Fitting a nanobody to a helical surface of a UPF0122 protein

A surface that mixes oily side chains with charged ones poses a chemical problem: a binder must cover the oily parts without stranding polar groups away from water. The target here is UPF0122 protein E5Z56_06135 from Ruminococcus, possibly one domain of it. All structures and outcomes below are computed, not measured.

Target sequence: MEKNIENSLLLDFYGELLTDKVRYATEMYYNDDLSLSEIADDMGITRQGVRDLIKRAEGNLQTFEEKLGLHKRFVETQEGLSKLKKSLEETKCVLDKEDKSSVIAKVDEMTLVVNELLNQE

Starting nanobody: DVQLVESGGGSVQAGGSLRLSCAASGKISGIVAMGWFRQAPGKEREGVAAGYTISDRTYYADSVKGRFTVSLDNAENTVYLQMNSLKPEDTALYYCAALRPVRLNLGSARTYVYWGQGTQVTVSS

In silico complex, binder last:
């Protein structure tokens, strides 16, 4: 069974929606980087039992993201913030040249990014 | 700290209707979704329906589509579940849940889930 970075990230968004046993095994696997055998020994169940819990978790996490989209929203917000940061740096550069119309244009671009973040779904 | 209080559960004959409500109080800023889960005796908890505070999007389990309607009142911080055409299979303890994502640092986040105490729905044949 191969560890998927996407599933690890989805665990941050939806882990508390998983049932206790499923969540416990999955967090040990992804957050603690334990092997199936180590988790099985800790939980007092078979290695196949641990694999089944983790596969169930992975399916649930994908379904929650399909329905709720919290990770997608987080990524879009991060992209918007990165664009804003870049615009702020460029505005400082233009301001050093004392070009008022270029500064106004950069502020307008920042306003568009803010509006996109306010309206994201 | 978020507190969720469910109401509206009870007993009803098959084909009947019930309306559940769940009011959120406390530190409710940042809740982006509210919804309903259920757990029948001897079964695992399953998702039923959810709505977003940040859009009109809603989701339903296949088993309840067309029969149940979720709605949110953002002004009252309350989620409702209208349950029509109830079946004995819908008998379960119904829990309200609220999801609050929190940014931990640059590039990472976590979602806290808050649960209500549950309200019993019993559908007799």
């Amino acid at each position: 069974m191969e560890k998927n970075i996407e599933n690890s990230l989805l665990l941050d968004f939806y882990g508390e929606l998983l049932t206790d046993k499923v969540r416990y095994a999955t967090e040990m696997y992804y957050n603690d980087d334990l092997s199936l055998s180590e988790i099985a020994d800790d939980m007092g169940i078979t290695r196949q039992g641990v694999r089944d819990l983790i596969k169930r978790a992975e399916g649930n996490l994908q379904t929650f993201e399909e329905k709720l989209g919290l990770h997608k929203r987080f990524v879009e917000t991060q992209e918007g913030l990165s664009k804003l940061k870049k615009s702020l740096e460029e505005t400082k550069c233009v301001l050093d040249k004392e070009d008022k119309s270029s500064v106004i244009a950069k502020v307008d671009e920042m306003t568009l990014v803010v509006n996109e973040l306010l309206n994201q779904e | 700290d978020v507190q969720l209080v469910e109401s509206g559960g009870g007993s009803v004959q098959a084909g009947g209707s019930l309306r559940l409500s769940c009011a959120a109080s406390g530190k409710i800023s940042g809740i982006v979704a509210m919804g309903w889960f259920r757990q029948a005796p001897g079964k695992e908890r399953e998702g039923v329906a959810a709505g977003y505070t940040i859009s009109d999007r809603t989701y339903y389990a296949d088993s309840v589509k067309g029969r149940f309607t979720v709605s949110l009142d953002n002004a009252e911080n309350t989620v409702y579940l209208q349950m029509n055409s109830l079946k004995p299979e819908d008998t379960a303890l119904y829990y309200c849940a609220a999801l609050r994502p929190v940014r931990l640092n640059l590039g990472s986040a976590r979602t806290y889930v808050y649960w209500g105490q549950g309200t019993q729905v019993t559908v007799s044949s």

Numbering runs sequentially along each chain, not by an antibody scheme. Every mutation is in the binder, and each round is built on the running best and compared with it.

Q: What do L99V and L106R do in round 1?

A: Predicted affinity decreases, and the start remains the running best. In CDR3, L99 packs against target L17, while L106 only grazes target Q78. Valine may be too short, but the variant cannot be placed reliably and neither mutation is isolated.

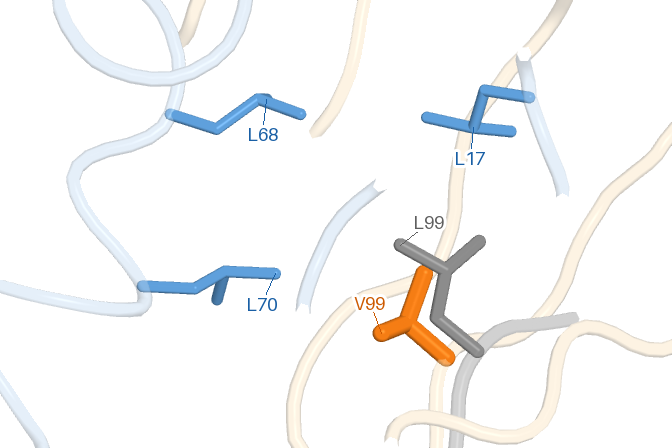
L99V near target L17, L68 and L70, with the old side chain gray, the new one orange and target residues blue. The close-ups each come from a single predicted structure, whose polar contacts are dashed; a bond that most other predictions lack is treated as absent in the text.

Q: How does round 2 fare with Y52N and V102L?

A: The pair is expected to help and is carried forward. In CDR2, Y52 hydrogen-bonds to the target backbone from K67 to G69 and packs against L68. N52 keeps the L68 backbone bond, touches target L70 and bonds to R73. Binder V32 also gains contact with both, although binder W115 leaves target L17. The smaller amide may let the loops settle closer. Position 102 makes no lasting contact either way, but could act indirectly.

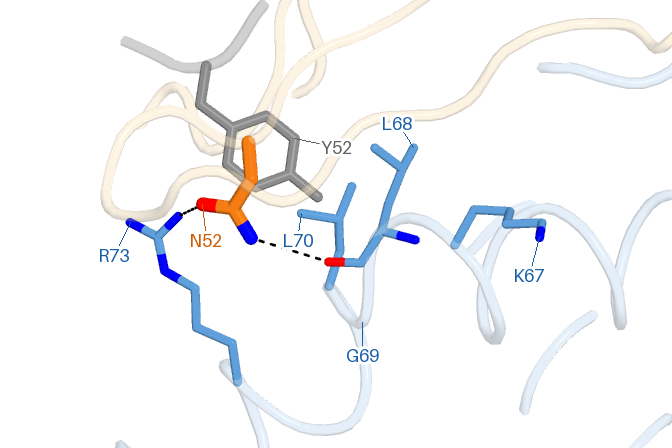
Y52N beside target K67, L68, G69, L70 and R73.

Q: What follows from A33L and R103Q in round 3?

A: This is a far poorer predicted binder, with no dependable pose, and it is dropped. A33 in CDR1 sits against target L70, where leucine could crowd. R103 in CDR3 lies on target F74 and hydrogen-bonds to Q78, a span glutamine may not cover.

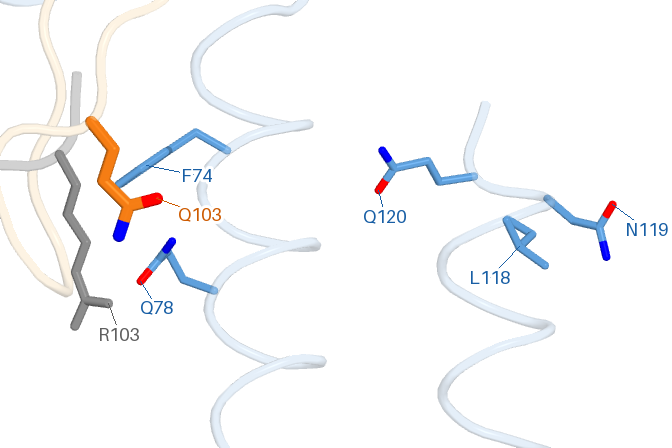
R103Q near target F74, Q78 and N119.

Q: And Y59E with L106I, in round 4?

A: Predicted affinity decreases sharply, so neither is kept. Y59 in CDR2 covers target T63, F64, K67 and L68, whereas L106 has no steady partner. Losing the ring is the likelier cause, though the variant's pose is too uncertain to tell.

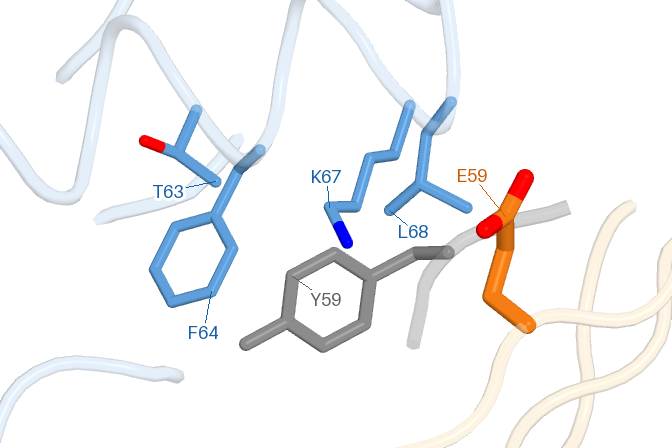
Y59E beside target T63, F64, K67 and L68.

Q: Where do I54Y, R57Y and T111M lead in round 5?

A: They are expected to hurt and are set aside. In CDR2, Y54 adds target L70 to the R73 contact of I54, but Y57 retains only L68 packing, giving up arginine's bonds to the target E66 and K67 backbone. In CDR3, M111 packs against target F13, with backbone bonding shifted from F13 to D12. Binder V32 and N52 lose hold of target R73. The added packing apparently does not repay the lost hydrogen bonds.

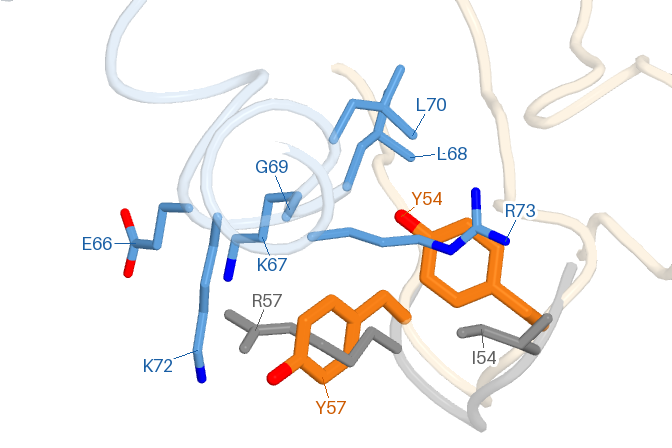
I54Y and R57Y along target E66, K67, L68, L70 and R73.

Q: What comes of A50T, S108D and R110K in round 6?

A: Predicted affinity decreases greatly, no reliable pose emerges, and the set is dropped. A50 in CDR2 touches target L68. In CDR3, S108 skims target D12, and R110 forms a salt bridge with target E16. Crowding at L68, repulsion between aspartates or a disturbed bridge could each contribute.

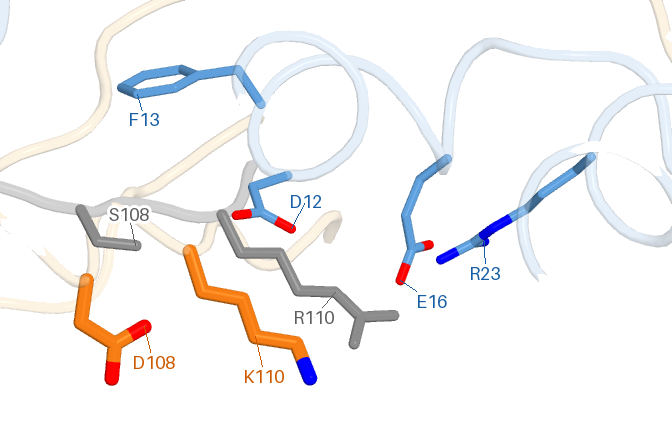
R110K and S108D near target D12, F13, E16 and R23.

Q: What does R110K do alone, in round 7?

A: It makes a poorer predicted binder, and arginine stays. R110 pairs with target E16 despite the like charge of target R23 nearby, but K110 merely brushes target D12. The bridge from binder E44 to target R56 also goes, as does some packing on target F13 and F74. Arginine's reach and broad guanidinium group seem to matter beyond its charge.

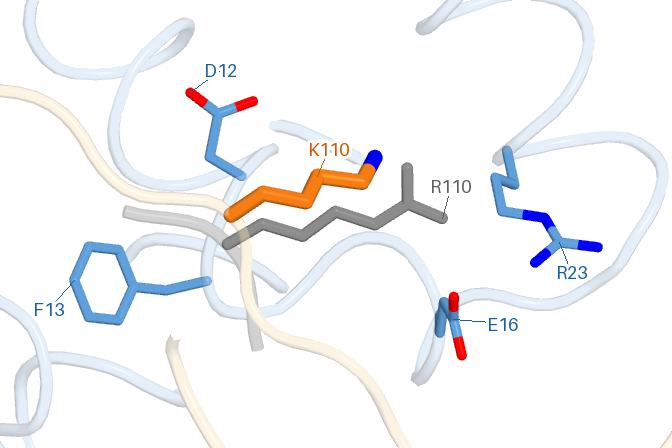
R110K beside target D12, F13, E16 and R23.

Q: How do R57L, L102E and S108Y perform in round 8?

A: The trio is expected to hurt badly and is discarded. Leucine cannot replace the side-chain bonds from R57 to the target E66 and K67 backbone. Positions 102 and 108 had little or no target contact, but with no trustworthy pose they cannot be cleared.

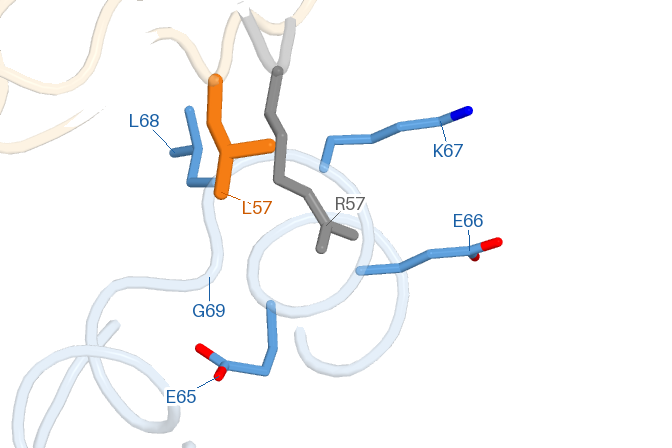
R57L near target E66, K67 and L68.

Q: What about Y59E by itself, in round 9?

A: Predicted affinity again decreases steeply, and tyrosine stays. This mutation alone leaves the pose uncertain. Glutamate might seem a match for target K67, but it probably cannot replace a ring lying across that lysine, T63, F64 and L68.

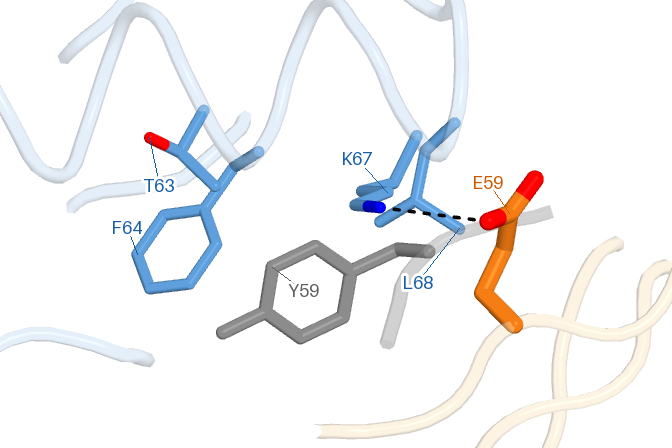
Y59E facing target T63, F64, K67 and L68.

Q: What does P101L bring in round 10?

A: Predicted affinity increases, giving a new running best. Both proline and leucine at this CDR3 position pack against target F13 and F74. Binder R110 and T111 gain contacts with target D12, while binder A109 loses its packing on F13 and T111 a backbone bond to it. Leucine may fit the aromatic pair better, or free the loop to adjust.

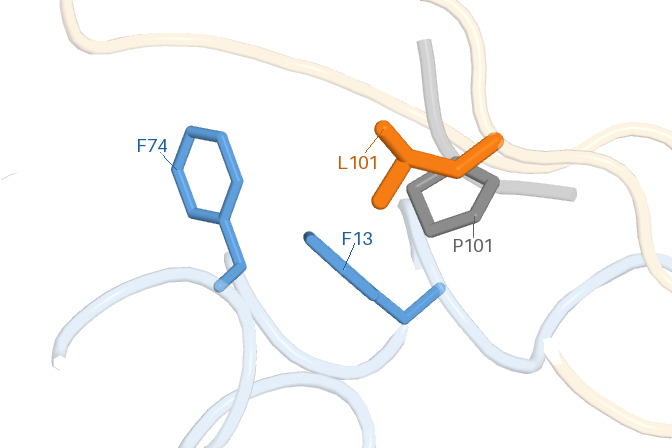
P101L against target F13 and F74.

Q: How does round 11 go with S55E, L102I and A109G?

A: The result is a better predicted binder, and all three are carried forward. In CDR2, S55 touched target E121, whereas E55 forms a salt bridge with target R73, which binder V32 and N52 release. I102 still has no stable contact, and G109 largely gives up alanine's packing on target F74. Binder L99 gains target Y14, and the binder G107 backbone bonds to target Q78. The charge pair is a plausible contributor, but its share is unknown.

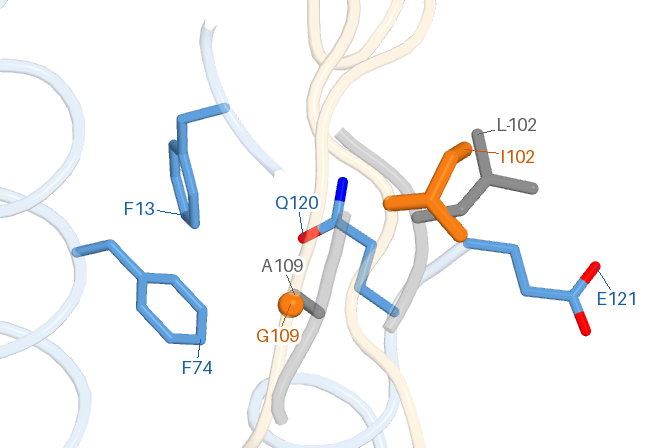
A109G and L102I, with target F13, F74, Q120 and E121.

Q: What happens with N52R, R57K and L101I in round 12?

A: Together they are expected to hurt, and none is kept. R52 retains the target L68 backbone bond and adds packing, and I101 still meets target F13 and F74. K57, however, loses the bonds to the target E66 and K67 backbone. That may be the main cost, although contacts with target L70 and Y14, from binder A33 and L99, also vanish.

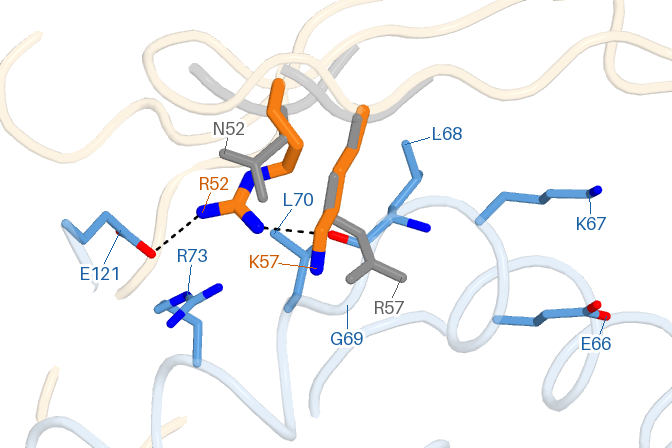
R57K and N52R near target E66, K67, L68, L70 and R73.

Q: What is the effect of R103L and G109A in round 13?

A: Predicted affinity decreases greatly, so both are dropped. R103 bonds to target Q78 and the L117 backbone and rests against N119. L103 only packs against target F74, as does A109, and binder R110 loses target D12 and E16. Earlier running bests carried A109, so suspicion falls mainly on the lost arginine.

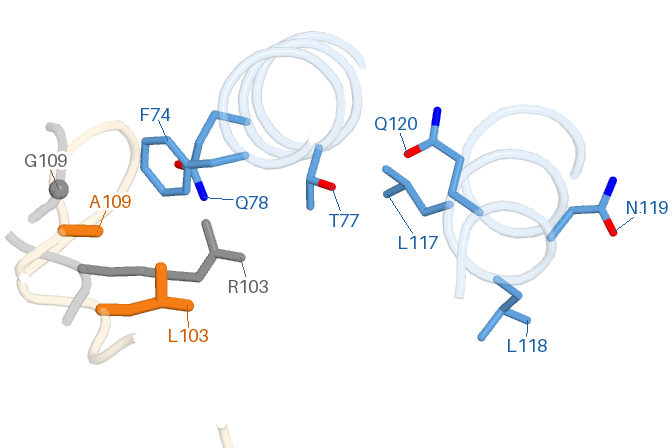
R103L and G109A near target F74, Q78, L117 and N119.

Q: How does L99N turn out in round 14?

A: It yields a much poorer predicted binder with no convincing pose, and leucine stays. L99 packs against target Y14 and L17, where a polar amide would probably shed water without finding good partners.

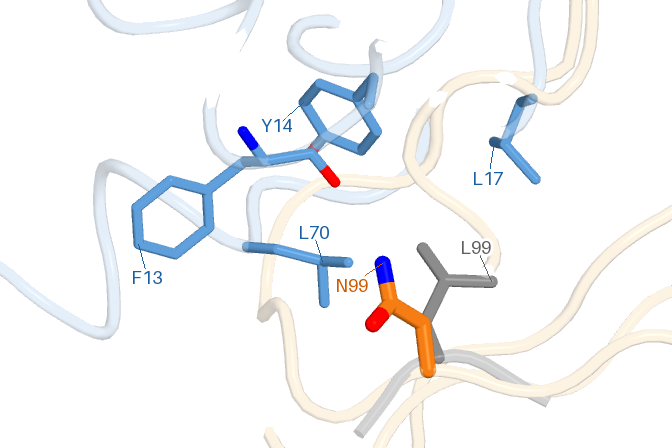
L99N, laid onto the earlier design's pose, near target F13, Y14, L17 and L70.

Q: What do A50F, E55I and Y59H do in round 15?

A: These CDR2 mutations are expected to hurt severely and are not kept. F50 reaches target L17 as well as L68, but I55 forfeits the target R73 bridge and H59 no longer covers target T63. Binder F37, R45 and L99 lose contacts too, perhaps because the bulky phenylalanine displaces them.

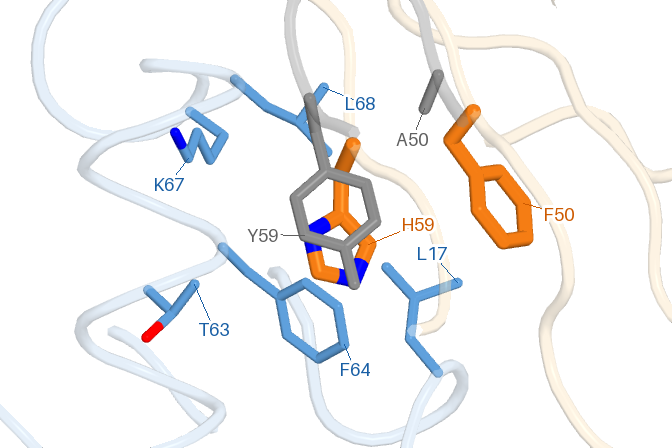
Y59H and A50F near target L17, T63, F64, K67 and L68.

The overall best is the round 11 design, carrying Y52N, S55E, P101L, V102I and A109G. It is a far better predicted binder than the start, with a confidently modelled interface.

Final nanobody: DVQLVESGGGSVQAGGSLRLSCAASGKISGIVAMGWFRQAPGKEREGVAAGNTIEDRTYYADSVKGRFTVSLDNAENTVYLQMNSLKPEDTALYYCAALRLIRLNLGSGRTYVYWGQGTQVTVSS

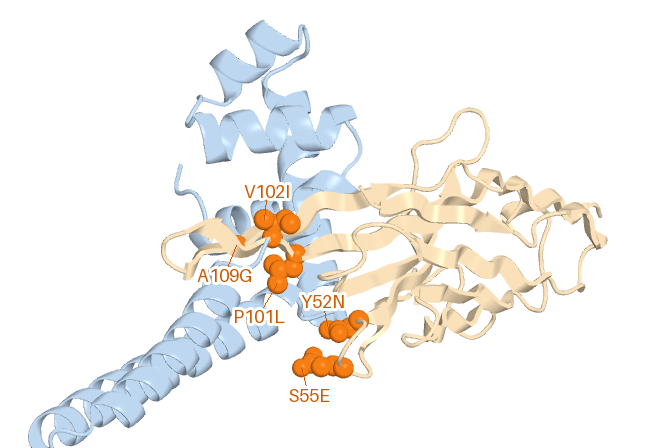
The final complex, with the target pale blue, the binder pale orange and side chains that differ from the start as orange spheres.

Q: What does this target want from a binder?

A: The predictions favor nonpolar cover for its oily patches: binder L99 on target Y14 and L17, L101 on target F13 and F74, and the Y59 ring across target F64 and L68. Binder F37, V113 and W115 also cover L17. Among the polar contacts, they favor arginine at binder 110, opposite target E16.

Less certainly, since these positions changed only alongside others, they favor arginine at 57 for the target backbone and at 103 for target Q78, asparagine at 52, glutamate at 55 facing target R73, and small residues at 33 and 50. The clearest things to avoid are glutamate at 59, a polar amide at 99, and treating lysine as equivalent to arginine at 110.